Student: The target is the surface-adhesin protein E-like domain-containing protein from Gemmatimonadota.

Target sequence: MKASMLVVIGSVLLASPAAAQKLVEIGKTSVGTPVFLEANSVRRANGITTATVRVRLQPPLKHALGDLRSSRTIAMVDCAKQTVATKESWYYLDDAGKKVGMHKEVKIPGFGPSFKGSLADVAMRHLCATPQPR

Starting minibinder: DEEEEEKIEKIASKKYKKALKIYGKDPEKIIKILLKLLSFLRKKLSPEKFKKYKNQLFGEFPPYEDLIEDEFDD

Tutor: All structures here are computed, as is every verdict on whether binding rises, falls or holds; none is measured.

Student: What happens with E65→M, in the binder's fourth helix?

Tutor: E65 forms a salt bridge with the target's K104. The mutant is predicted to bind more weakly, and its placement on the target is uncertain. Methionine has no charge to pair with lysine, which probably accounts for the loss.

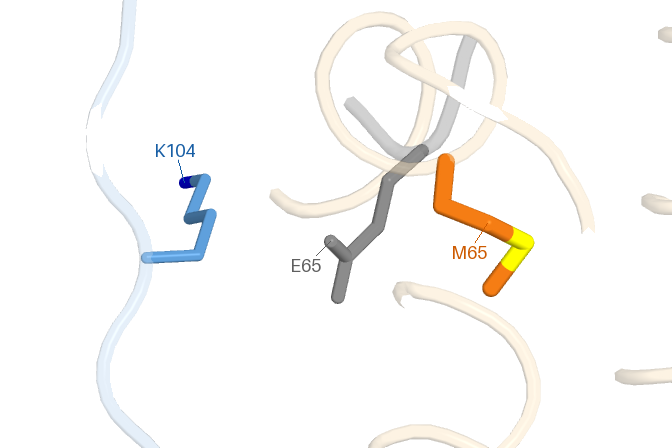
E65→M near the target's K104, with the old side chain gray, the new one orange and target residues blue. Here and below, any dashes link polar atoms that lie close in one sampled model; the text follows the consensus of the predictions, so the two can differ.

Student: And E9→Y, in the first helix?

Tutor: E9 only grazes the target's S114 and K116. The swap gives a predicted loss, with no reliable bound structure. Such faint contacts explain little, though the ring may fit poorly, or the negative charge may be useful near K116.

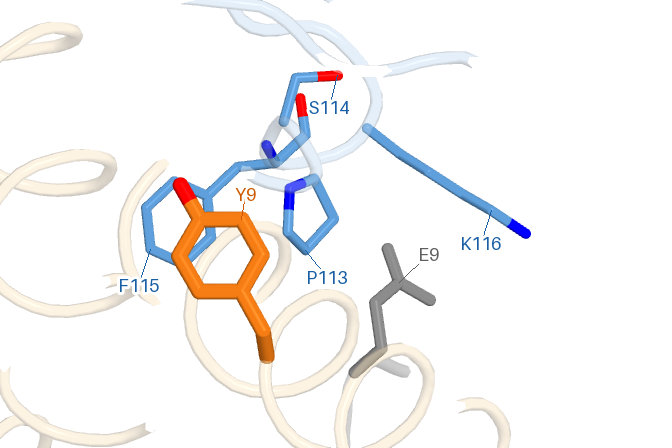
E9→Y laid onto the earlier design's pose, beside the target's P113, S114, F115 and K116.

Student: What about E9→W?

Tutor: Tryptophan replaces the same glutamate at the fringe of S114 and K116. This mutant is also predicted to bind more weakly, with an uncertain placement. Both aromatic swaps add bulk and remove charge, so we cannot tell which matters.

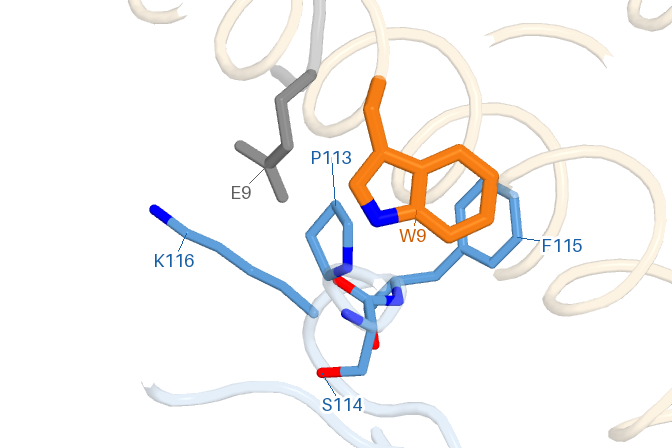
E9→W laid onto the earlier design's pose, beside the target's P113, S114, F115 and K116.

Student: How does E60→D fare, in the third helix?

Tutor: E60 lies against the target's S118 and L119 and hydrogen-bonds to the backbone of L119 and A120. The result is a predicted loss, and no dependable complex emerges. Aspartate keeps the charge but is one carbon shorter, so it may not reach those backbone groups.

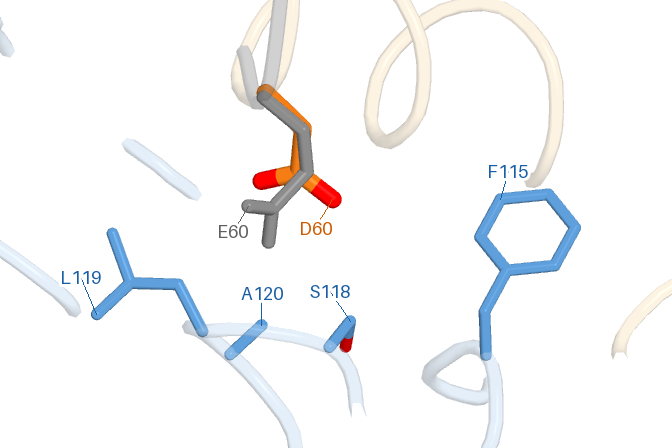
E60→D with the target's F115, S118, L119 and A120.

Student: What does E65→K do?

Tutor: It reverses the charge of the residue paired with the target's K104. Weaker binding is predicted, again without a trustworthy placement. Lysine could repel K104, but since neutral methionine also loses, the simplest inference is that the salt bridge matters.

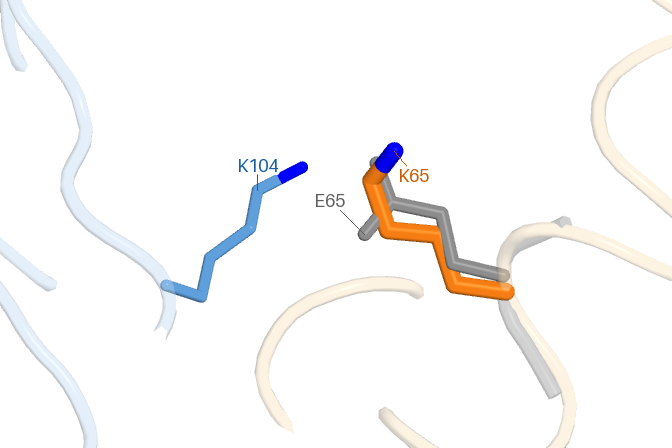
E65→K laid onto the earlier design's pose, near the target's K104.

Student: And K52→Q, in the third helix?

Tutor: K52 just brushes the target's F111 and G112. This mutant is predicted to bind more tightly and becomes the best design so far. Q52 rests against the target's P113, and the binder's Q56 gains a hydrogen bond to the backbone of the target's G110. A shorter, neutral side chain may let the helix settle against this loop.

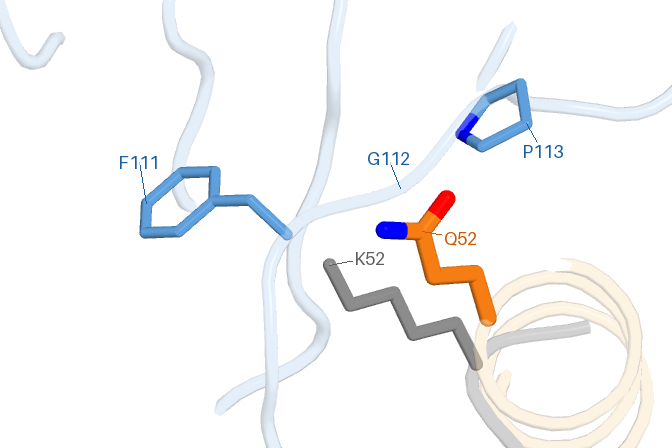
K52→Q with the target's F111, G112 and P113.

Student: With Q52 in place, what about G59→P?

Tutor: G59, in the third helix, makes only glancing contact with the target's T86. The swap brings a predicted loss, so glycine stays. P59 forms a backbone hydrogen bond to the target's Y91, and the binder's Q52 and P62 gain contact with the target's G110 and L61, respectively. But the binder's K17 leaves the target's V31, its K25 leaves the target's own P59, and its Q56 loses the bond to G110. Proline's rigid ring probably shifts how the binder sits, costing more than it adds.

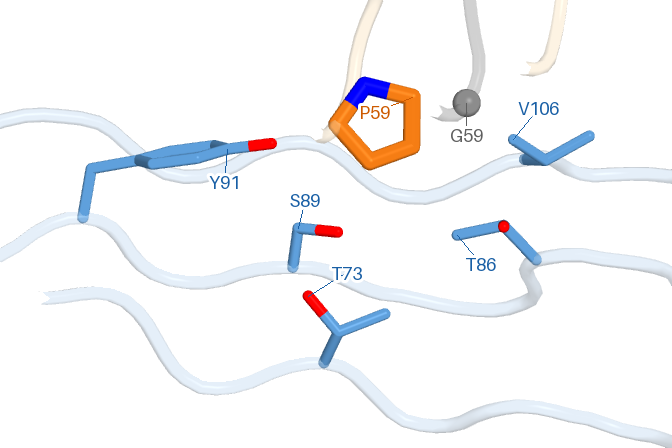
G59→P with the target's T73, T86, S89, Y91 and V106.

Student: What comes of Y16→F, in the first helix?

Tutor: Y16 sits against the target's F115 and S118. The predicted gain is large, and this becomes the best design so far. F16 touches the same residues, so the contacts alone don't explain it. Only a hydroxyl is removed, and perhaps that polar group was costly to bury beside F115.

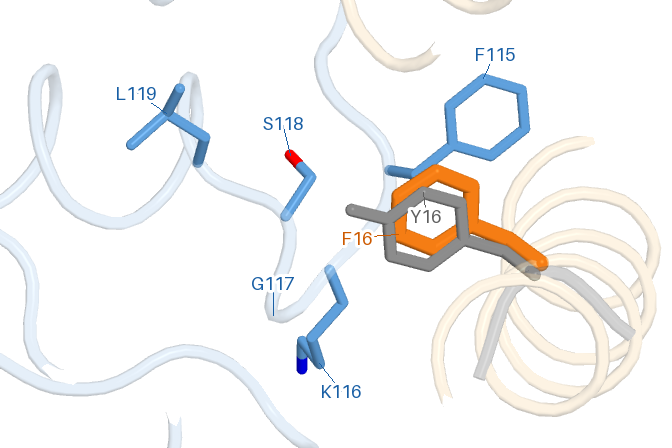
Y16→F with the target's F115, K116, G117, S118 and L119.

Student: And Q56→E, in the third helix?

Tutor: Q56 hydrogen-bonds to the backbone of the target's V84 and G110, and nestles against V84, G112, P113 and F115. The mutant is predicted to bind far more weakly, with no reliable placement. Glutamate has nearly the same shape, but lacks the amide that can donate hydrogen bonds to backbone carbonyls. It would also put a charge in largely nonpolar surroundings, and either effect could be responsible.

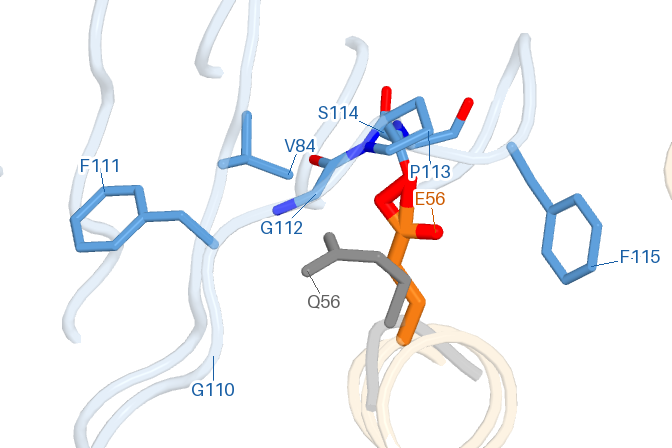
Q56→E with the target's V84 and residues G110 through F115.

Student: How about Y23→L, in the loop after the first helix?

Tutor: Y23 leans on the target's L61. Tighter binding is predicted, making this the best design so far. L23 keeps that contact, while the binder's P63 and Y64 lose theirs with L61. The contacts offer no clear reason for the gain, though a smaller, wholly nonpolar side chain may fit L61 more comfortably.

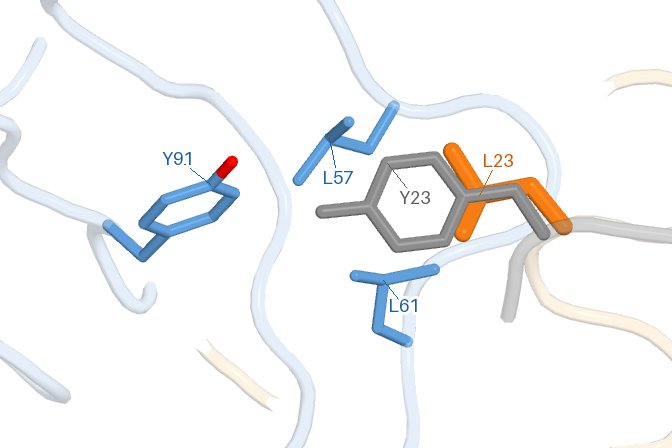
Y23→L with the target's L57, L61 and Y91.

Student: What about K21→I, in the first helix?

Tutor: K21 rests on the target's V31. Predicted binding is essentially unchanged, so lysine stays. I21 only skims V31, perhaps because it lacks lysine's reach. A more hydrophobic residue need not help if it makes little contact.

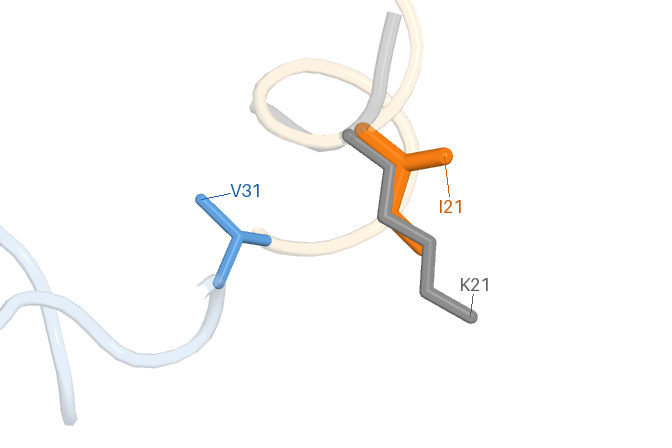
K21→I with the target's V31.

Student: And E60→S?

Tutor: In the best design so far, E60 hydrogen-bonds to the target's S118 as well as the backbone of L119 and A120, and lies against S118 and L119. The swap causes a large predicted loss. S60 has only faint contact with the target's Y91 and S118, and those hydrogen bonds are gone. Together with the aspartate result, this suggests the site needs an acceptor with glutamate's reach.

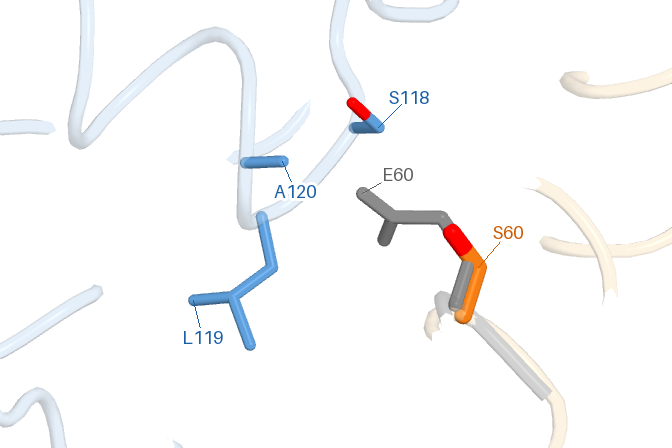
E60→S with the target's S118, L119 and A120.

Student: What happens with L37→S, in the second helix?

Tutor: L37 presses against the target's F115. This mutant is predicted to bind much more weakly, and its bound position is unresolved. Small, polar serine probably leaves a gap in the nonpolar surface that receives the ring, and it may also loosen the binder's own core.

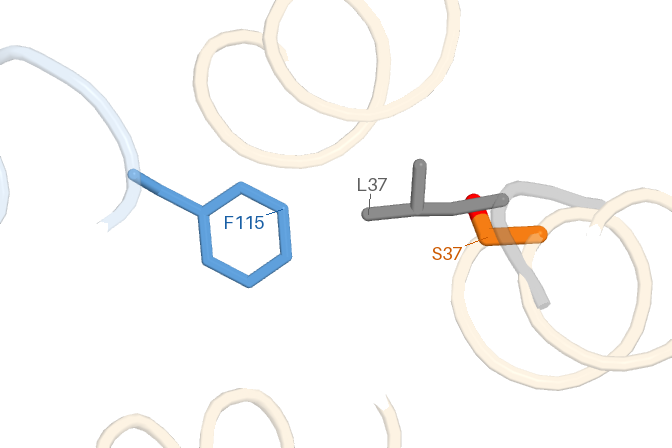
L37→S with the target's F115.

Student: And K17→R, in the first helix?

Tutor: K17 lies along the target's S30 and V31. Binding is predicted to stay about the same, and lysine is kept. R17 touches S30 but loses V31. Both side chains are long and positive, which may make them interchangeable here.

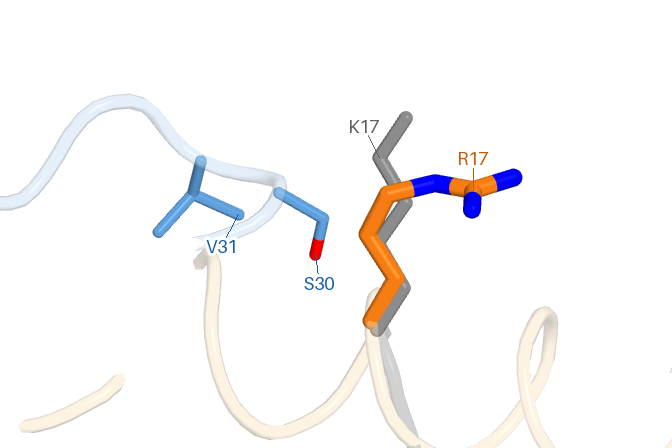
K17→R with the target's S30 and V31.

Student: What does S13→N do, in the same helix?

Tutor: S13 touches the target's K116 and hydrogen-bonds to its backbone. There is a predicted gain, so this is now the best design so far. N13 keeps both interactions, while the binder's A12 and L41 lose contact with the target's F115. Asparagine might make the hydrogen bond with better geometry, but the contacts don't establish why it helps.

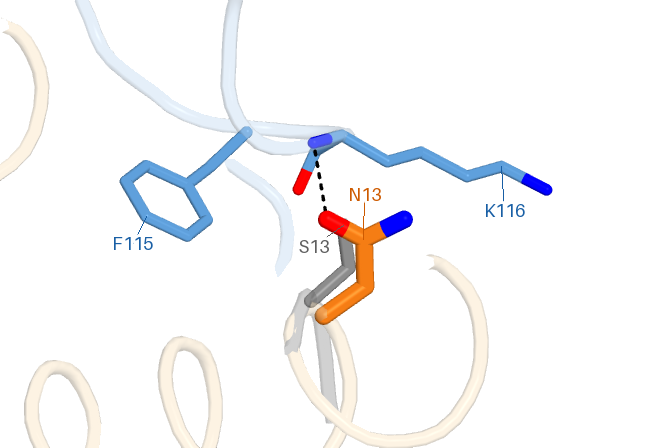
S13→N with the target's F115 and K116.

Student: And P27→N, in the second helix?

Tutor: P27 has no consistent contact with the target. The mutant shows no real change in predicted binding, so proline stays. N27 just reaches the target's K62, probably too lightly to matter.

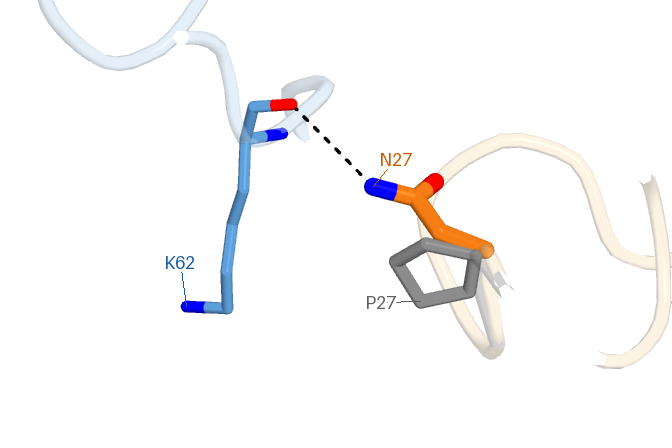
P27→N with the target's K62.

Student: Which design comes out best overall?

Tutor: The one carrying S13→N, Y16→F, Y23→L and K52→Q. It is predicted to bind far more tightly than the starting design, and its interface is modelled with confidence.

Final sequence: DEEEEEKIEKIANKKFKKALKILGKDPEKIIKILLKLLSFLRKKLSPEKFKQYKNQLFGEFPPYEDLIEDEFDD

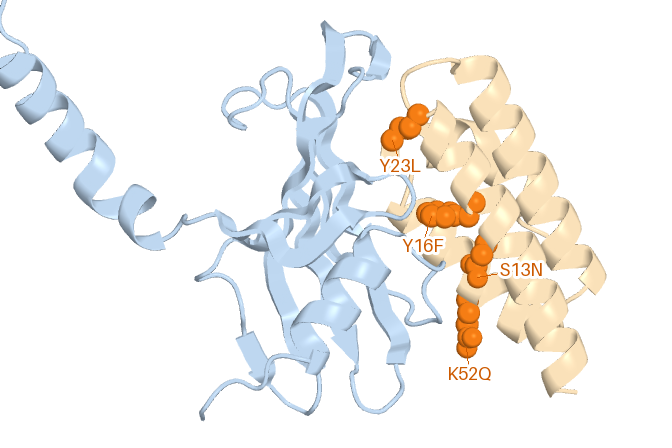
The whole final complex, with the target pale blue, the binder pale orange and the side chains that differ from the start as orange spheres.

Student: So what does this target want from a binder?

Tutor: The predictions favor a nonpolar cradle for the target's F115, formed by the binder's F16, L37, Y53 and L57. Phenylalanine suits position 16 much better than tyrosine, and leucine suits 37 much better than serine. Positions 53 and 57 were not varied.

Around that cradle, they favor polar side chains matched to the target's backbone: asparagine at 13 for K116, neutral glutamine at 56 for V84 and G110, and full-length glutamate at 60 for L119 and A120. They also favor glutamate at 65, which pairs with the target's K104, as does the binder's D66 in the final model.

Toward the edges, leucine at 23 is preferred against the target's L61. Glutamine is preferred to lysine at 52, although its contact with the target's P113 is not evident in the final model. Positions 17, 21 and 27 tolerate the swaps tried, without gain.

The changes to avoid, on these predictions, are aromatic rings at 9, serine at 37, an acid at 56, proline at 59, a shorter side chain at 60, and removing or reversing the charge at 65.